The target is a bacterial tetrapyrrole biosynthesis uroporphyrinogen III synthase domain-containing protein, possibly a single domain of it.

Target sequence: MDAVTFTSSSTVRHFVEAGPVPPGAKVVCIGPITARTARGLGLKVTEVAGEYTEDGLIAALVAALGH

Starting minibinder sequence: SPSRKGVMSFEGGGVRLFFASGEGFPGLMSLLSDPKALANLIEAAEKAKTAKEFLKLLLQIAKNALSEPNKKFSKEEKERLNRVMKKIEKELSQ

The two are predicted to dock like this:
Amino acid sequence: MDAVTFTSSSTVRHFVEAGPVPPGAKVVCIGPITARTARGLGLKVTEVAGEYTEDGLIAALVAALGH
Amino acid sequence: SPSRKGVMSFEGGGVRLFFASGEGFPGLMSLLSDPKALANLIEAAEKAKTAKEFLKLLLQIAKNALSEPNKKFSKEEKERLNRVMKKIEKELSQ
């Protein structure tokens, strides 16, 4: 089970430039701008945080890793 | 495998977490440095009944944080973290 969190558009680009996102990984974005960047680079976004905060990102990560 | 610049990773129990954080949002690194945030994450994961592999990884992270000599945890913070860890240990024993 793999998950990746992104906190900005630049973090998405940097990650993808260094190599592929692992197949089947849950992709969690801090907000809608970051999620749009991820989708534009071919990633399937699993969760987007409801708040642009660390707590919001954590909640989205837990939701992505839930049953 | 070779790490990606600006990406922190944690793995154990069949789980790999990658945190690609920009300035101002240190991601899970802030969780390792803030016992309140770590306890909140552990409580949320237990309540959501996430995969046992993730709960095991969180236990390992919490144990490492408590044993780190430079961590500045208050007595109250340590007690809370130990309570949430005990709850996960009970969950995993079922």

All structures and binding outcomes described here are computed, and none has been measured.

The first step, R4L, is predicted to be severely damaging. Binder Arg4, in a loop, lies against target Phe15, Ala18 and Gly19 and hydrogen-bonds to the backbone of target Phe15, Gly19 and Pro20. Leucine has no polar group to offer that backbone, which may be why the variant cannot be placed reliably on the target.

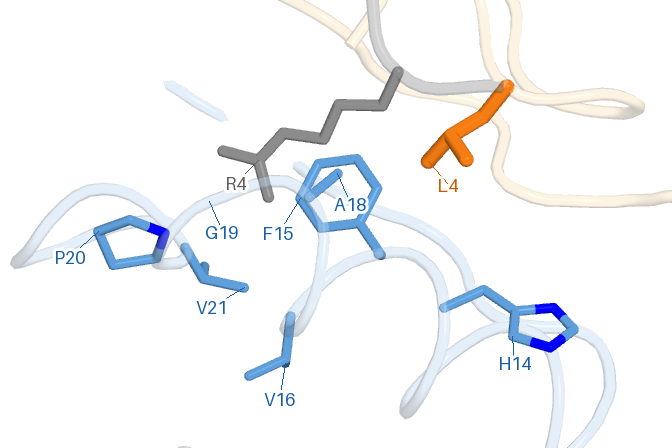
R4L near target Phe15, Ala18, Gly19 and Pro20, with the old side chain gray, the new one orange and the target's residues blue. These views use one predicted model apiece and draw its polar contacts as dashes; a bond that most other predictions lack is treated as absent in the text.

In step 2, N40K is predicted to be advantageous. Asn40, in the binder's second helix, has no lasting contact with the target, whereas lysine reaches target Asp55 and forms a salt bridge. The longer, positive side chain appears to suit this acidic spot. Binder Leu28 and Leu41 also gain contacts with target Glu54 and Leu61, respectively. This variant becomes the parent sequence.

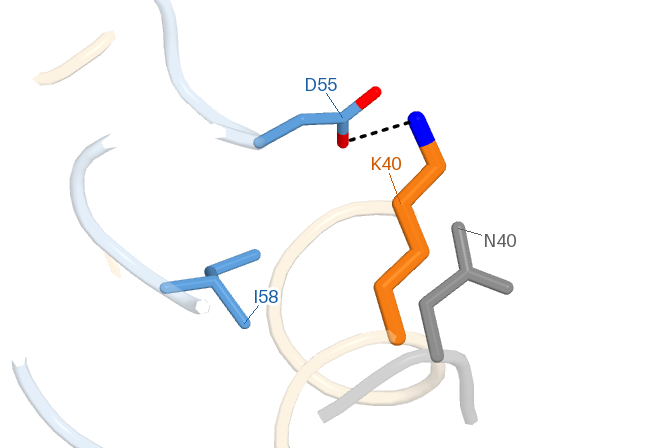
N40K beside target Asp55 and Ile58.

Step 3 combines F18M, E23R and A37D, with a heavily damaging predicted effect. Phe18, in the binder's second strand, pairs through its backbone with target Ala3 and Thr5 and rests against target Val4, Phe15 and Pro22. Binder Glu23 only grazes target Ser10, and binder Ala37 contacts target Glu54. The variant has no dependable binding mode. Losing the aromatic ring or placing an acid beside target Glu54 could each contribute, but the swaps are not separated.

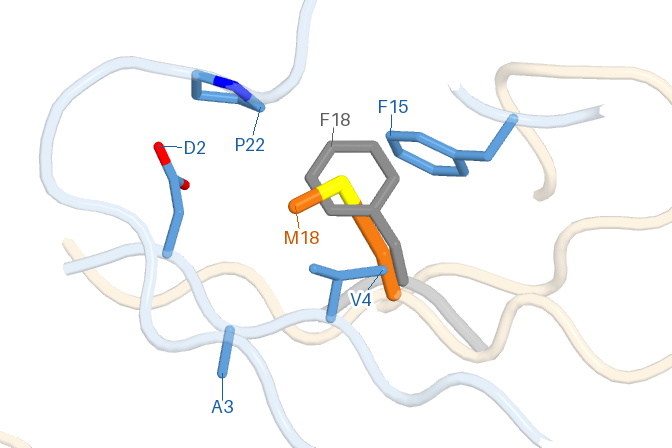
F18M among target Ala3, Val4, Phe15 and Pro22.

G14K, in step 4, is predicted to be very damaging. Binder Gly14 sits in the loop before the second strand and makes a backbone hydrogen bond with target Met1. With lysine, the modelled complex is uncertain. The loop may need a backbone shape that glycine adopts more easily than other residues.

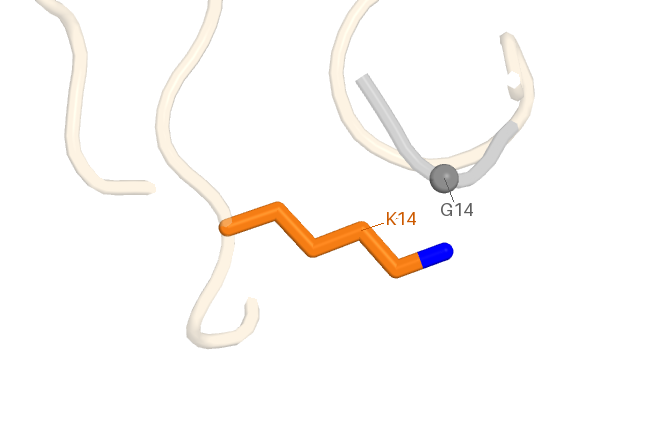
G14K laid onto the parent's pose, with no target residue close enough to be drawn.

Although it preserves the charge, R16K in step 5 is also predicted to be strongly damaging. Binder Arg16 pairs its backbone with target Met1 and Ala3 and forms a salt bridge with target Asp2. Lysine keeps the Ala3 pairing and still touches Asp2, adding a backbone hydrogen bond to it, but loses the salt bridge and the bond to Met1. Binder Leu41 also leaves target Leu61. Arginine's reach and broad guanidinium group seem to matter beyond charge alone.

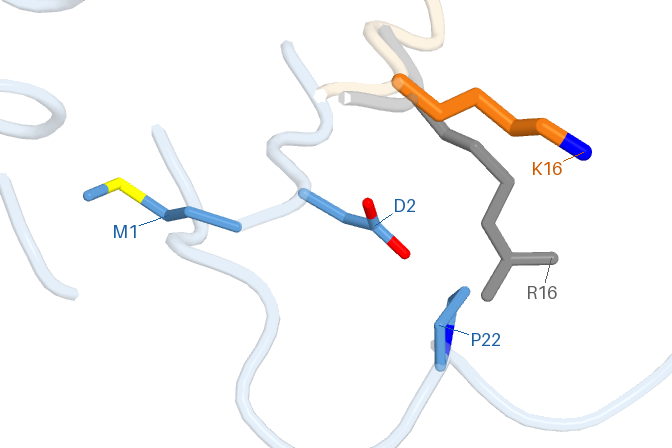
R16K near target Met1, Asp2 and Pro22.

Step 6 pairs L17M with F54Q and is predicted to be highly damaging. Binder Leu17, in the second strand, brushes target Ala3 and Leu65, while Phe54, in the binder's third helix, lies against that same leucine. No credible complex emerges. Polar glutamine is a plausible mismatch for this nonpolar patch, though either swap could be responsible.

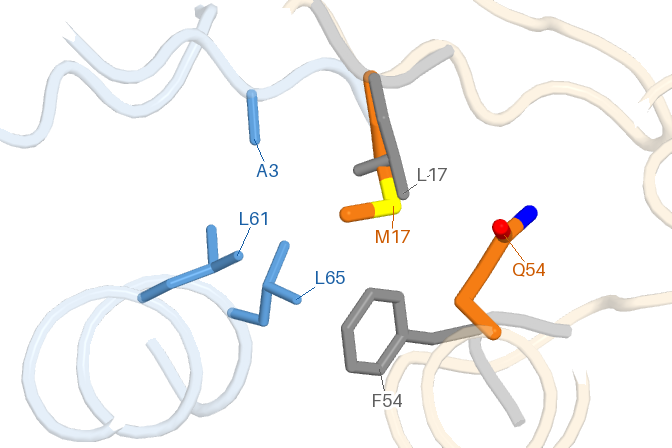
L17M and F54Q near target Ala3, Leu61 and Leu65.

For R4F with L41M, step 7, the prediction is again severely damaging, and the binding mode is unresolved. Phenylalanine, like leucine, cannot replace the hydrogen bond from binder Arg4 to the backbone of target Pro20. Methionine meanwhile replaces a branched leucine in the binder's second helix that contacts target Ile58 and Leu61. Their separate effects are unknown.

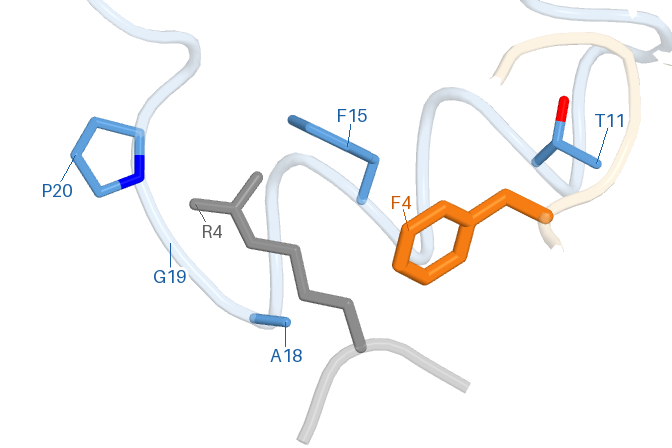
R4F laid onto the parent's pose, near target Phe15, Ala18, Gly19 and Pro20.

Step 8 makes F18D alone, which is predicted to be strongly damaging and leaves no reliable placement. The swap puts a short, charged side chain where the binder's ring meets target Val4, Phe15 and Pro22. Burying a carboxylate among these nonpolar groups is probably costly, and the failure of the earlier methionine variant is also compatible with a need for the ring.

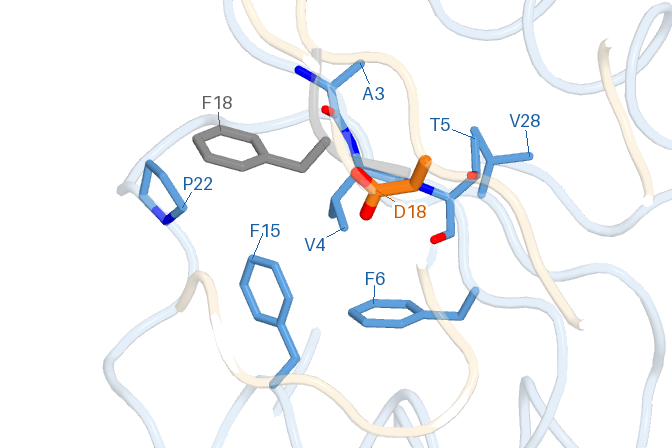
F18D laid onto the parent's pose, among target Val4, Phe6, Phe15 and Pro22.

F25D is predicted to be advantageous in step 9. Phe25, in a binder loop, contacts target Thr7, Ile30, Tyr52 and Thr53. Aspartate gives up that packing and hydrogen-bonds to target Thr7, suggesting that this hydroxyl-rich patch can accommodate a small polar residue. Elsewhere, binder Arg16 gains a backbone hydrogen bond to target Asp2 and binder Phe54 reaches target Met1, while binder Leu28 leaves target Glu54. The swap joins N40K in the parent sequence.

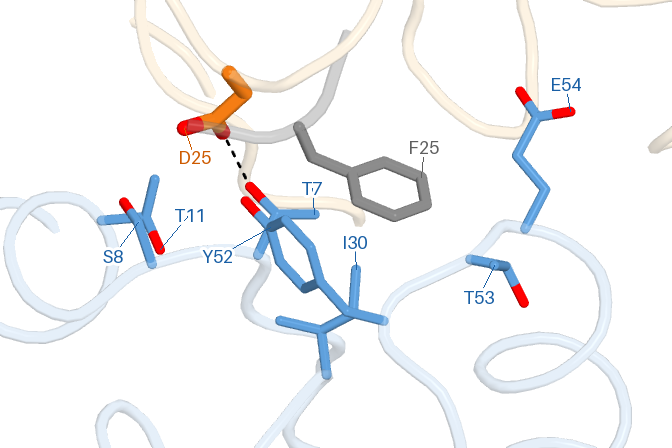
F25D beside target Thr7, Ile30, Tyr52 and Thr53.

In step 10, G22D is predicted to be damaging. Binder Gly22, in the loop after the second strand, lightly touches target Thr7 and Thr11. Aspartate adds hydrogen bonds to target Ser8 and Ser10 and leans on Thr11. Binder Leu28 and Leu31 gain contacts too, although binder Phe54 loses target Met1. These mostly added contacts do not explain the decline; the loop may simply prefer glycine's flexibility.

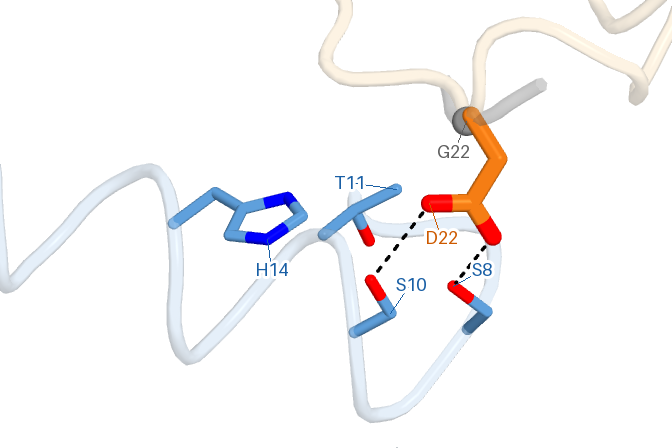
G22D near target Ser8, Ser10 and Thr11.

Together, G22Y and A44L are predicted to be damaging in step 11. The binder's new tyrosine only skims target Thr7, Ser8, Ser10 and Thr11. In the second helix, Leu44 settles against target Val62, which alanine scarcely reaches. The result fits a preference for glycine at binder position 22, but the leucine's share cannot be determined.

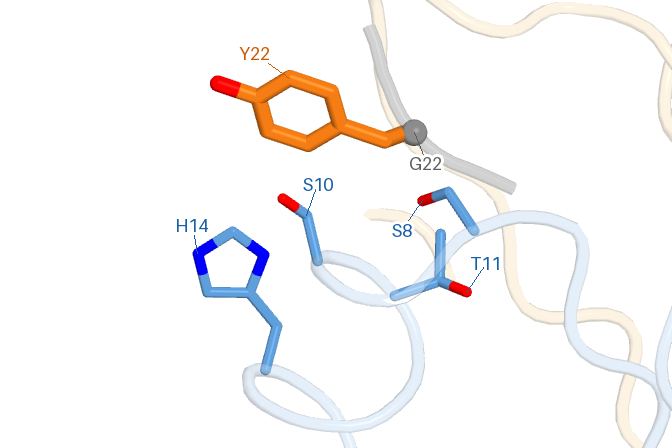
G22Y near target Ser8, Ser10, Thr11 and His14.

Step 12 introduces P26W, D34N and A45Y, a set predicted to be very damaging. In the parent sequence, Pro26 rests on target Tyr52, Asp34 lies near the like-charged target Glu54, and Ala45 grazes target Val62. Asparagine should ease the repulsion, yet the variant finds no dependable position. The two bulky aromatic residues may crowd the interface or disturb the binder's fold.

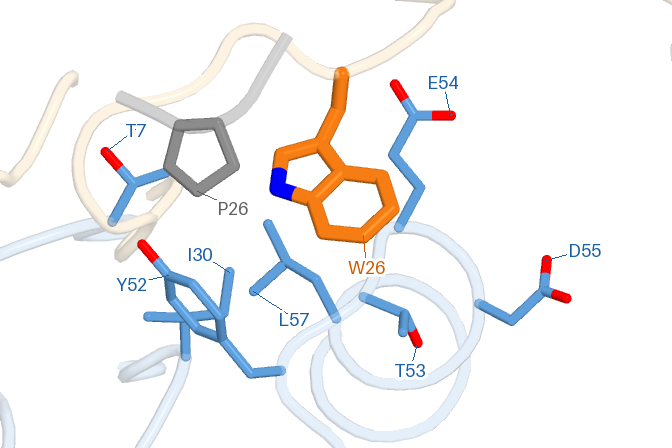
P26W laid onto the parent's pose, near target Ile30, Tyr52, Thr53 and Glu54.

A heavily damaging effect is predicted for G14I, R16H and A45L in step 13, with no trustworthy complex. Binder Gly14 and Arg16 both bond to the backbone of target Met1, and Ala45 makes only its faint contact with target Val62. Isoleucine restricts the loop, and histidine is shorter than arginine and usually uncharged, so it is a poor partner for target Asp2. Both concerns agree with the single swaps at these positions, although neither is isolated here.

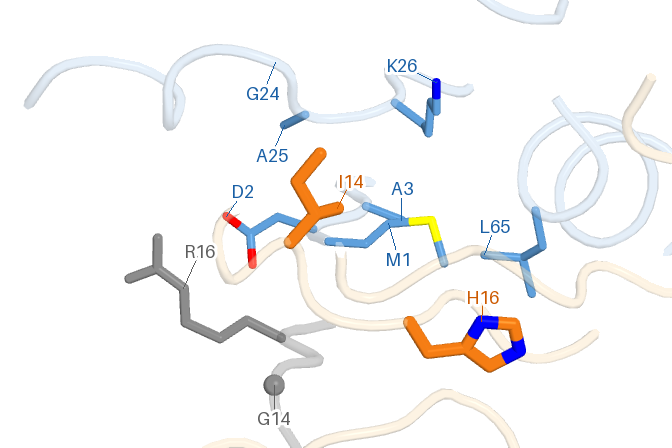
R16H and G14I laid onto the parent's pose, near target Met1, Asp2 and Ala3.

A20R, step 14, is predicted to be severely damaging. Ala20, in the binder's second strand, pairs through its backbone with target Thr5 and Thr7, with its methyl group against target Phe6. The arginine variant cannot be positioned with confidence, possibly because a long side chain has no room between the paired strands and the neighbouring target helix.

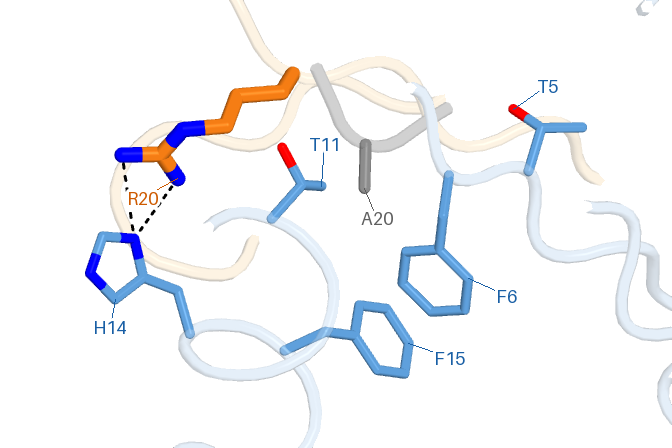
A20R near target Thr5, Phe6, Thr11 and Phe15.

Step 15 tries A20T, and it too is predicted to be highly damaging, with an uncertain binding mode. Threonine generally suits strands, but it is branched and more polar than alanine. That even this modest enlargement fails suggests a tight space beside target Phe6.

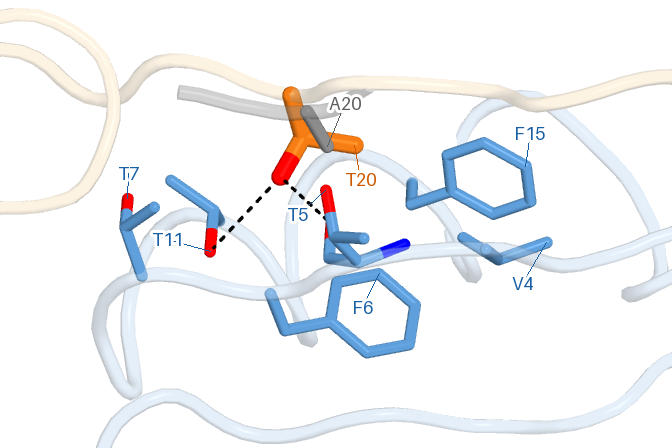
A20T among target Thr5, Phe6, Thr7 and Thr11.

R4Q with T50V, in step 16, is predicted to be advantageous. Binder Gln4 gives up arginine's contacts around target Phe15 to Pro20 and instead touches target His14 and hydrogen-bonds to its backbone. Unlike leucine and phenylalanine, it retains a side-chain hydrogen-bond donor. Binder Val50, in a loop, keeps threonine's contact with target Leu65 while making it fully nonpolar. Elsewhere, binder Pro26 and Leu28 gain contacts, and Phe18, Leu31 and Lys40 lose some. Neither swap can be credited alone, and both enter the parent sequence.

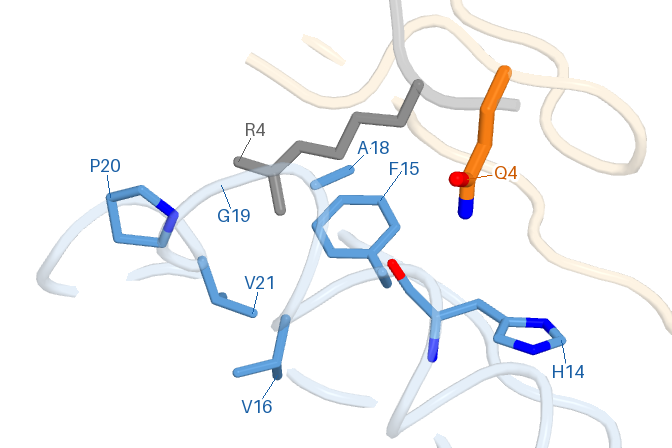
R4Q beside target His14, Phe15, Ala18 and Pro20.

Step 17 combines Q4R, L28F and A37L and is predicted to be advantageous. Restored binder Arg4 again lies along target Phe15, Ala18 and Gly19 and bonds to the backbone of Pro20. In the binder's first helix, Leu28 contacts target Leu57 and Ile58, whereas Phe28 spreads across target Thr5, Val28, Cys29, Ile30, Leu57 and Leu61. Binder Leu37 rests on target Glu54, which alanine only brushes. Binder Phe18 regains target Pro22, while Asp25 loses its bond to target Thr7 and Pro26 loses some packing. Filling a largely nonpolar pocket with the ring is a plausible source of the gain, but the swaps are tested only together. All are kept.

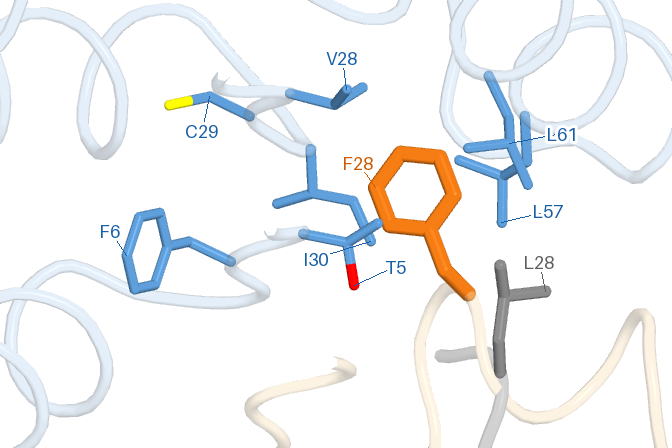
L28F among target Thr5, Val28, Cys29, Ile30, Leu57 and Leu61.

This variant is the best overall, predicted to be far better than the start and to have a confidently modelled interface. It carries F25D, L28F, A37L, N40K and T50V.

Final sequence: SPSRKGVMSFEGGGVRLFFASGEGDPGFMSLLSDPKLLAKLIEAAEKAKVAKEFLKLLLQIAKNALSEPNKKFSKEEKERLNRVMKKIEKELSQ

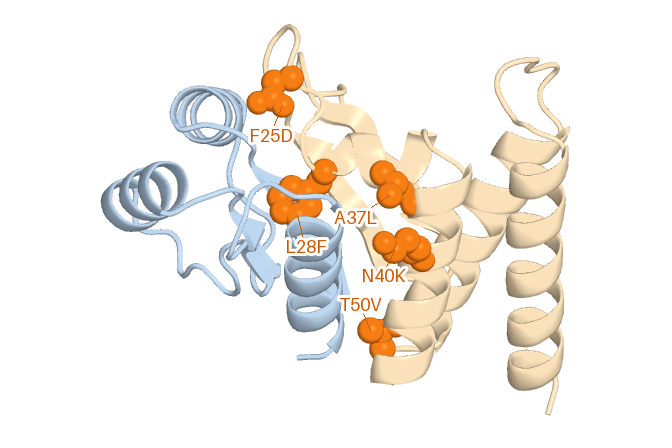
The final complex, with the target pale blue, the binder pale orange and side chains that differ from the start as orange spheres.

For this target, the predictions favor a binder strand paired with the target backbone from Met1 to Thr7. Along it, they favor binder Arg16 opposite target Asp2, aromatic Phe18 against target Val4 and Phe15, and small Ala20 beside target Phe6, with flanking glycines at binder positions 14 and 22. Binder position 4 appears to need a hydrogen-bond donor, arginine or glutamine, for the target backbone between His14 and Pro20.

The best model covers target Leu57, Ile58, Leu61 and Leu65 with nonpolar binder residues Phe19, Phe28, Leu31, Leu41, Val50 and Phe54. Binder Lys40 is favored opposite target Asp55, as is polar Asp25, which ends up hydrogen-bonded to target Tyr52. The predictions argue against purely nonpolar residues at binder position 4, lysine in place of Arg16, charge at 18, enlargement at 20 and replacement of either flanking glycine.